# Mutating a minibinder against a DUF1330 protein

The binder covered a surface formed by a short stretch of helix, nearby strands and several loops of a DUF1330 domain-containing protein from Spongiibacteraceae. All structures and binding outcomes described here came from computation, not measurement.

Target sequence: MKHYIFAKLNFTEFDWIKSYQENVPDIIEQAGGKILARTHKTEVSEGSCDQPHVILLVEFPSKKSADDFYTSEEYRPYLEARLAGSVSEIHSFAGEDSVGTSS

Starting 80-residue binder: GIEGLPGDALKKVKAFNAELKEVIKEVVREEGADEARKRFGAYMFNYLEFLEAAGIKQLSSKEIEEAVKKVLEEAIREVQ

Predicted complex (target, then binder):
Amino acid sequence: MKHYIFAKLNFTEFDWIKSYQENVPDIIEQAGGKILARTHKTEVSEGSCDQPHVILLVEFPSKKSADDFYTSEEYRPYLEARLAGSVSEIHSFAGEDSVGTSS
Amino acid sequence: GIEGLPGDALKKVKAFNAELKEVIKEVVREEGADEARKRFGAYMFNYLEFLEAAGIKQLSSKEIEEAVKKVLEEAIREVQ
């Protein structure tokens, strides 16, 4: 079952972003991931939340492939830079309609 | 800095800086300078997207950050 990572990114440091953008897409691809969205062009349609700097949506072929990406040695230095240089909100979930199965 | 870029790249960066400045000025007019400053990370990301699309690789992260800061400060100054 497809697995998704959704992130609202807010940068607090900026010197790590260039290297991250240059390298992490290939690491995602090597794990079988596909970037569906990576955009600063966002809108707050409802609510009182702040506009995030970037929204990211990544699709993986399975939860295992997403987990393998996230815990990989190759990703680790980029993960550490992102954790130190941003305040982000990240959710992961399976590509399912868990409500529509009630019948 | 951007002034060290080869002529074609410099022309593209100057054009982008002018466009970004107008975007930021509209935010300053509508939302205020503090809101424009809060969006700095979005402008940084937009700049990086532009440089990648244009094939411009000569700028360091620090040079890019300073370029975005300059555009932001100019936009705020021009509106106030």

The binder's second helix made most of the initial contacts, with its F45 resting against target F11, Q21, R38, H40 and V54. Its third helix reached target F14, D15 and K18. Each design was compared with the baseline, the best design up to that point. Mutations always refer to the binder.

## Y43F+M44Y+N46M

In the second helix, Y43 had no steady target contact, M44 touched target F14 and N46 touched target H40. The three mutations were predicted to leave complex formation essentially unaffected, and were not kept. Y44 hydrogen-bonded to the backbone of target F14 and reached target I17, while M46 stayed against target H40. The added contacts brought no evident net benefit.

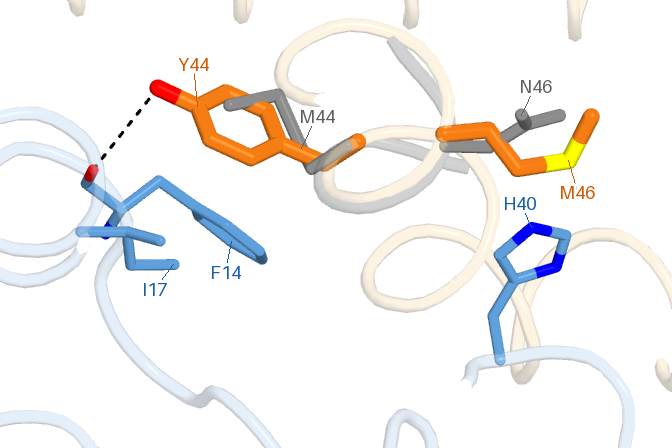
M44Y and N46M with target F14, I17 and H40, showing old side chains in gray, new ones in orange and target residues in blue. Throughout, dashed lines are the polar contacts of just the one model drawn; only those that persist from model to model count as bonds in the text.

## A42V+M44F+L48I+S61F

Binder A42 touched target H53, M44 touched target F14, and L48 lay against target I17 and K18. In the third helix, S61 hydrogen-bonded to the backbone of target D15. Following these mutations, the complex showed impaired predicted binding, and the baseline stood. F61 traded the hydrogen bond for packing against target I17 and K18, I48 lost steady contact, and binder F45 lost target Q21 and R38. Binder E35 also came near the like charge of target D50. Any of these changes could have contributed.

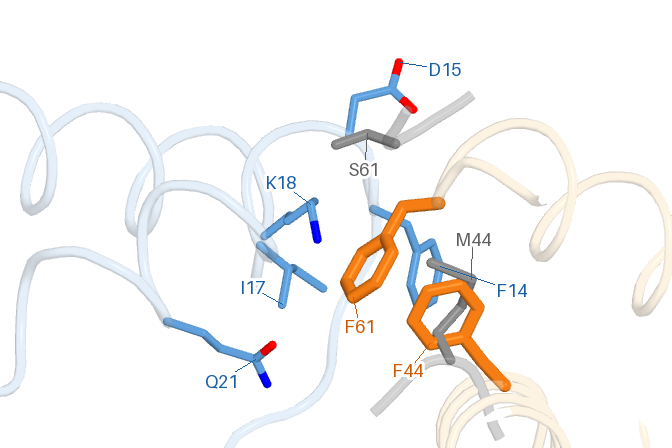
S61F and M44F with target F14, D15, I17, K18 and Q21.

## F40L+G41N+L59F+S61N

Binder F40 packed against target F14, and G41 lay just at the edge of target F11, F14 and H53. L59, in a loop, grazed target K18, and S61 bonded to target D15. Under these mutations, the interface was expected to become far weaker, and they were discarded. No reliable bound arrangement emerged. Glycine has no side chain, so asparagine may have crowded the nearby target rings, although the cause was not isolated.

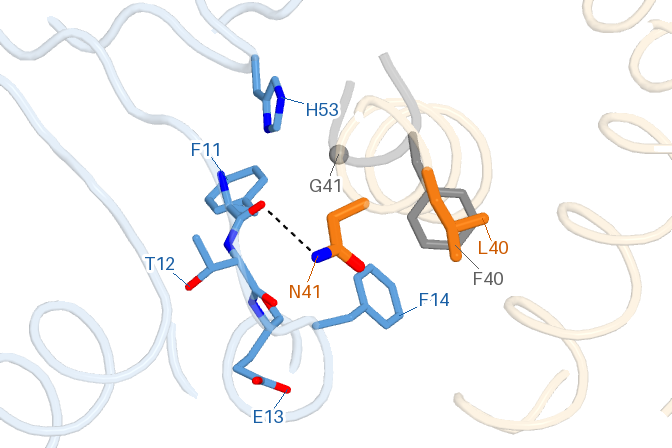
G41N and F40L with target F11, T12, E13, F14 and H53.

## K38R+F40Y

The backbone of binder K38 hydrogen-bonded to target H53, and F40 rested on target F14. The pair was a predicted impairment and was dropped. Both contacts persisted, and the new arginine added a salt bridge to target D50, so the contacts did not explain the decline.

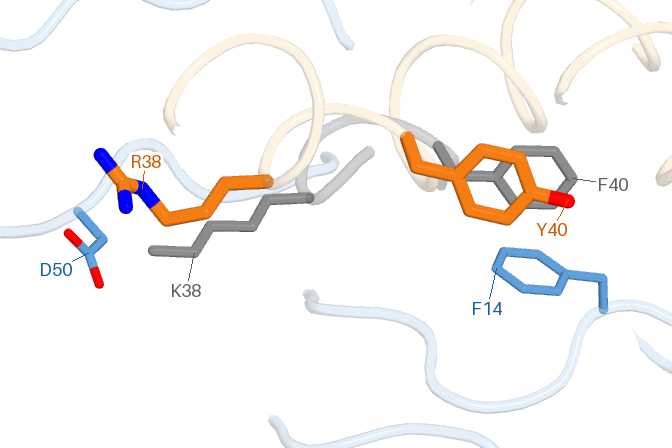
K38R and F40Y with target F14 and D50.

## G41D+E49N+L59Q

Binder E49 hydrogen-bonded to target H40, while G41 and L59 made only marginal contacts. This variant was predicted to be a far weaker binder than the baseline, which remained in place. It could not be positioned on the target with confidence. A charged aspartate beside target F11 and F14 was a plausible liability, but shortening residue 49 or making residue 59 polar may also have mattered.

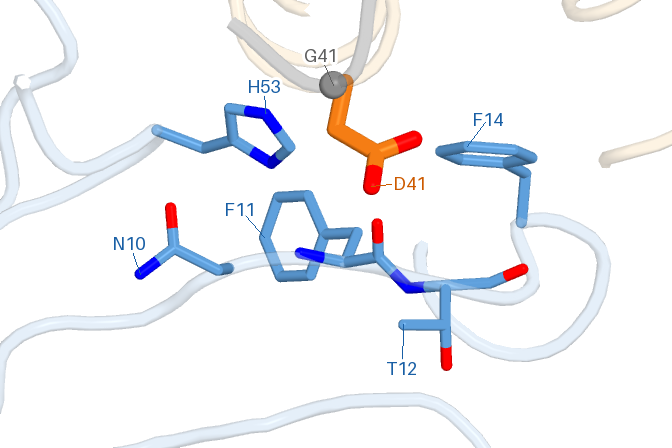
G41D, with the variant laid onto the baseline's pose, beside target N10, F11, T12, F14 and H53.

## R39Q+A42S+M44Y

Binder R39 skimmed target Q51 and H53, A42 touched target H53, and M44 touched target F14. The computed outcome was a complex of about unchanged stability, so the baseline was retained. Q39, S42 and Y44 bonded to the backbones of target Q51, H53 and F14, respectively. Such bonds may merely replace bonds to water, which could explain the lack of gain.

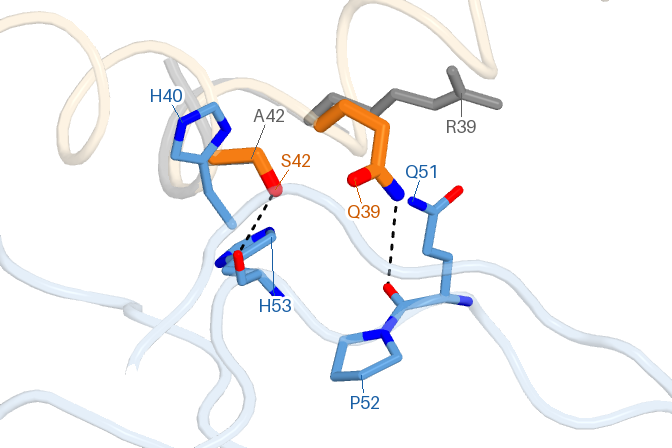
A42S and R39Q with target H40, Q51, P52 and H53.

## L48P+L59F

Binder L48 packed against target I17 and K18, and L59 brushed target K18. The model indicated that these mutations strongly disfavored complex formation, and they were not adopted. P48 made only faint contact, and F59 added nothing. Binder E49 exchanged its bond to target H40 for a salt bridge with target R38, and binder E65 left target F14. Proline lacks the amide hydrogen that a helix needs and may have distorted the main binding helix.

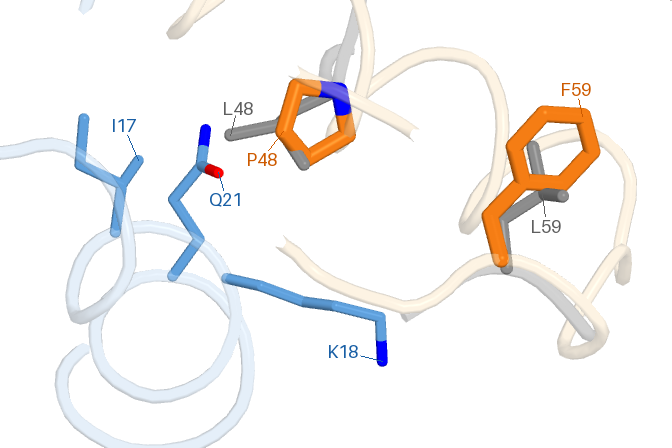
L48P and L59F with target I17, K18 and Q21.

## V23E+L48V+E52L+S61N

Neither V23, in the first helix, nor E52, in the second, had a steady target contact. L48 touched target I17 and K18, and S61 bonded to target D15. Following these mutations, the complex showed improved predicted binding, and this design became the baseline.

E23 hydrogen-bonded to target H40, while binder E49 switched from that histidine to target Q21. V48 also reached target Q21, L52 packed against target Q21 and E22, and N61 kept the bond to target D15. Leucine probably suited the spot beside target E22 better than another negative charge, although no single mutation could be credited.

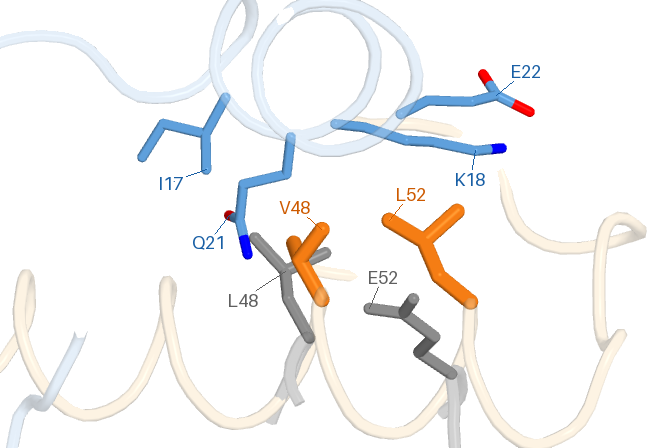
L48V and E52L with target I17, K18, Q21 and E22.

## N46H+V68A+E73K

Binder N46 touched target H40, whereas V68 and E73, in the third helix, had no steady partner. Under these mutations, the modelled interface became stronger, and all three were carried forward. H46 stayed against target H40, and A68 and K73 remained out of steady contact. Binder N61 shifted its hydrogen bonding from the backbone of target D15 to those of target F14 and K18. The gain may have come from ring packing at target H40 or from a slight resettling of the third helix.

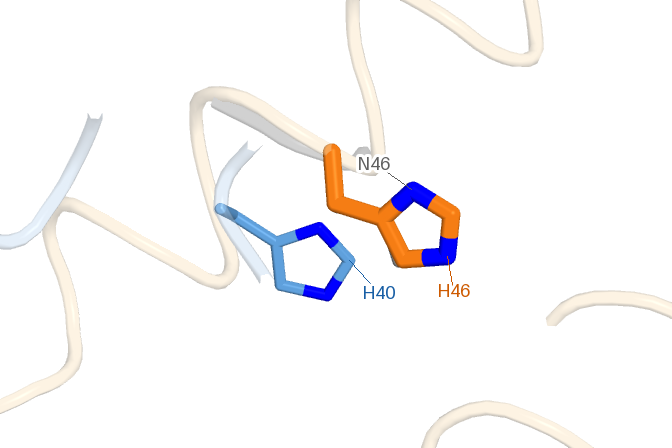
N46H with target H40.

## F40Q+E65Q

Binder F40 and E65 both lay against target F14. The pair was a probable impairment by prediction, and the baseline was kept. Both glutamines still touched target F14, but binder N61 lost its bond to that residue and binder F45 lost a backbone bond to target Q21. A flexible polar amide may have been a poorer partner for the target ring than phenylalanine.

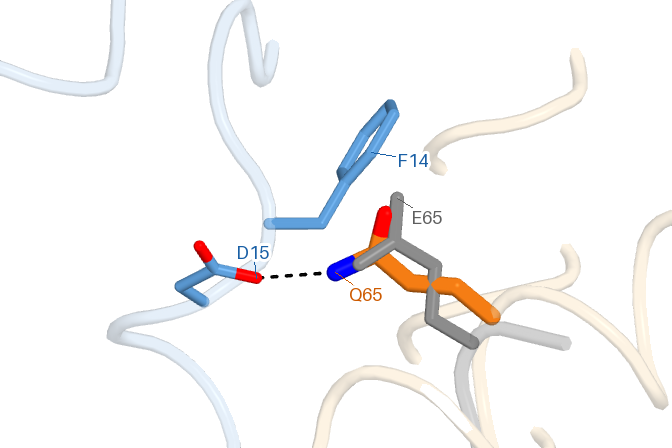
E65Q with target F14 and D15.

## K38R+G41F+V48S+L59D

The backbones of binder K38 and L59 bonded to target H53 and K18, respectively. G41 sat near target F11, F14 and H53, and V48 touched target K18 and Q21. This variant was a far weaker predicted binder than the baseline and was set aside.

F41 packed against target F11, T12, F14 and H53, but binder F40 lost target F14, suggesting that the added ring displaced its neighbor. S48 bonded to target Q21 while binder E49 ceased to, and D59 lost the bond to target K18. Every design that replaced G41 also replaced L59, so their effects could not be separated.

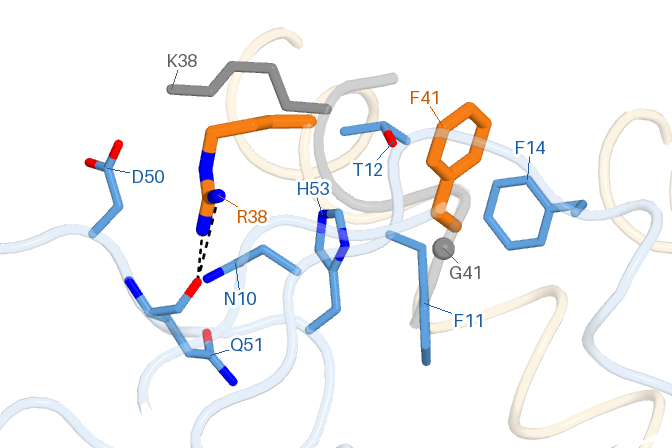
G41F and K38R with target N10, F11, T12, F14, D50, Q51 and H53.

## E31Q+E35Q

Binder E31 and E35, in the first and second helices, had no steady target contacts. The computed outcome was a more stable complex, and this design became the baseline. Both glutamines only grazed target Q51, while binder R39 gained a bond to the backbone of target P52. Removing two negative charges may have eased repulsion from the loop carrying target D50.

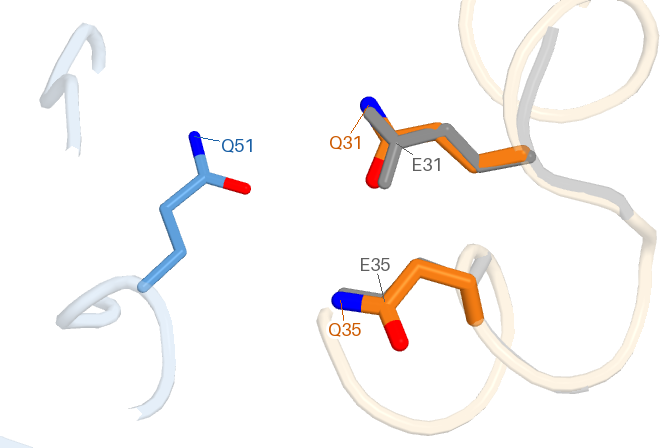
E35Q and E31Q with target Q51.

## F40N+E49F

Binder F40 rested on target F14, and E49 formed a hydrogen bond with target Q21 and a salt bridge with target R38. These mutations were predicted to strongly disfavor complex formation and were discarded. N40 scarcely reached target F14, and F49 touched target R38 but could form neither polar interaction. A polar residue now faced a ring and a ring faced a charge, probably a mismatch at both sites.

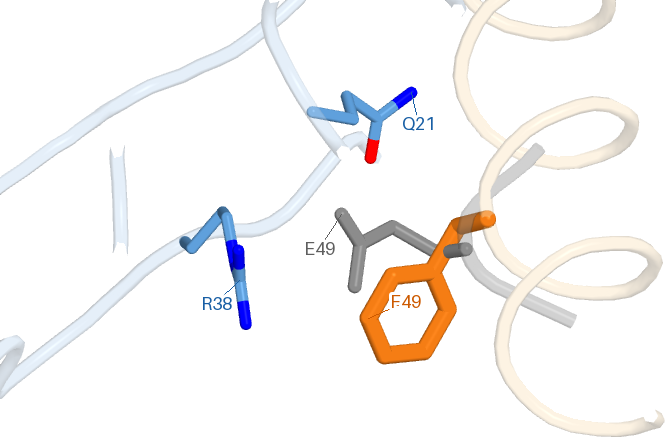
E49F with target Q21 and R38.

## K38P+F45Y+L52T

Binder K38 bonded through its backbone to target H53. F45 packed against target F11, Q21, R38 and V54, and L52 against target Q21 and E22. Following these mutations, predicted binding was severely impaired, and the baseline stood. P38 kept the backbone bond and Y45 kept the same packing partners, but T52 largely lost contact. The shorter threonine, a tyrosine hydroxyl in a partly nonpolar pocket, or helix strain from proline could each have been responsible.

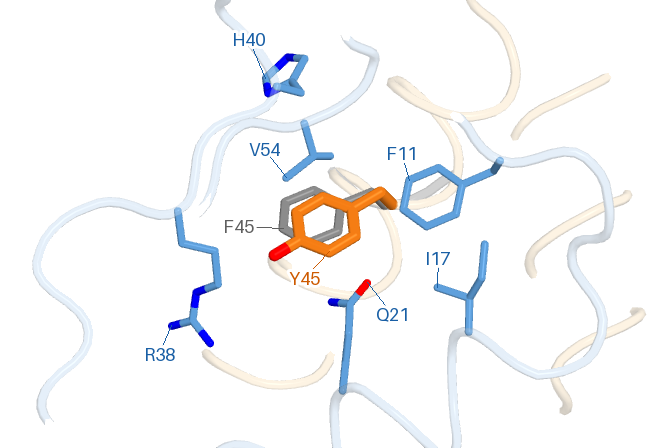
F45Y with target F11, I17, Q21, R38, H40 and V54.

## E23V+F40Y+F45Y+H46M

Binder E23 hydrogen-bonded to target H40, which H46 also touched. F40 lay against target F14, and F45 occupied the pocket by target F11 and V54. Under these mutations, the interface was expected to become far weaker, and none was retained. V23 lost the hydrogen bond, and binder N61 lost its bonds to target F14 and K18. Y40, Y45 and M46 kept their packing partners. Each tyrosine had appeared in another design with weaker predicted binding, suggesting that hydroxyls were poorly accommodated, though neither was tested alone.

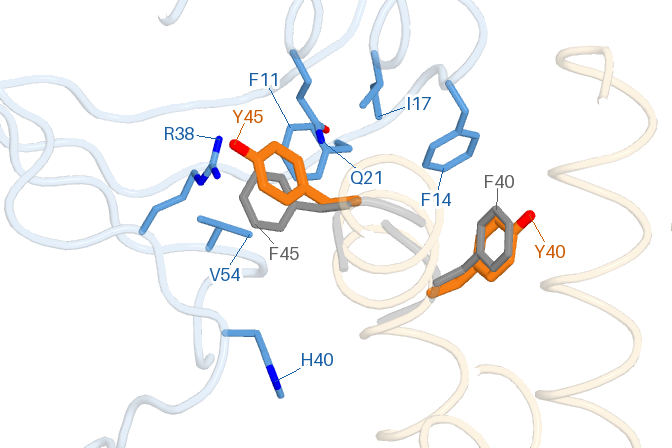
F45Y and F40Y with target F11, F14, I17, Q21, R38, H40 and V54.

## R39H+H46Q

Binder R39 hydrogen-bonded to the backbones of target H40, Q51 and P52, and H46 touched target H40. The pair was a large predicted impairment and was not kept. H39 touched target Q51 and H53 without any of those bonds. Q46 bonded to target H40, but binder E23 lost that residue. Histidine probably lacked the reach and multiple donors of arginine. R39Q had been tolerated in an earlier combination, before this network formed.

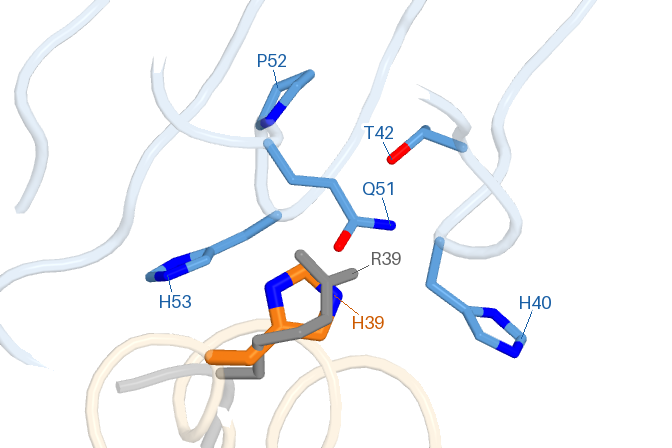
R39H with target H40, T42, Q51, P52 and H53.

## The final design

The best design combined V23E+L48V+E52L+S61N, N46H+V68A+E73K and E31Q+E35Q. Its interface was modelled with confidence, and its predicted binding was far better than that of the starting design.

Final sequence: GIEGLPGDALKKVKAFNAELKEEIKEVVREQGADQARKRFGAYMFHYVEFLLAAGIKQLSNKEIEEAAKKVLKEAIREVQ

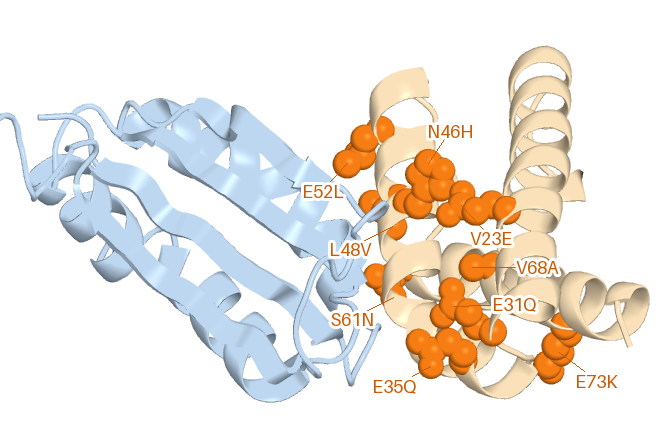
The final complex, with the target in pale blue, the binder in pale orange and side chains that differ from the start as orange spheres.

## What the predictions favored

Because mutations were always combined, preferences at single positions remained inferences. The predictions favored phenylalanine at binder position 45, against target F11, Q21, R38 and V54, and at position 40, against target F14, with glycine at 41. Along the target helix, they favored nonpolar V48 and L52 in the binder, together with L59, whose backbone bonded to target K18.

Polar binder residues surrounded this core. E23 and H46 met target H40, E49 paired with target R38 and Q21, R39 bonded to the backbone around target Q51, and N61 bonded to the backbones of target F14 and K18. Neutral amides were preferred to glutamates at binder positions 31 and 35, near the target's D50 loop.

The predictions argued against side chains at binder position 41, tyrosine at 40 or 45, proline in the second helix, and replacing L59, E49 or the networked R39. They did not reliably reward extra hydrogen bonds or salt bridges, particularly when existing contacts were lost in exchange.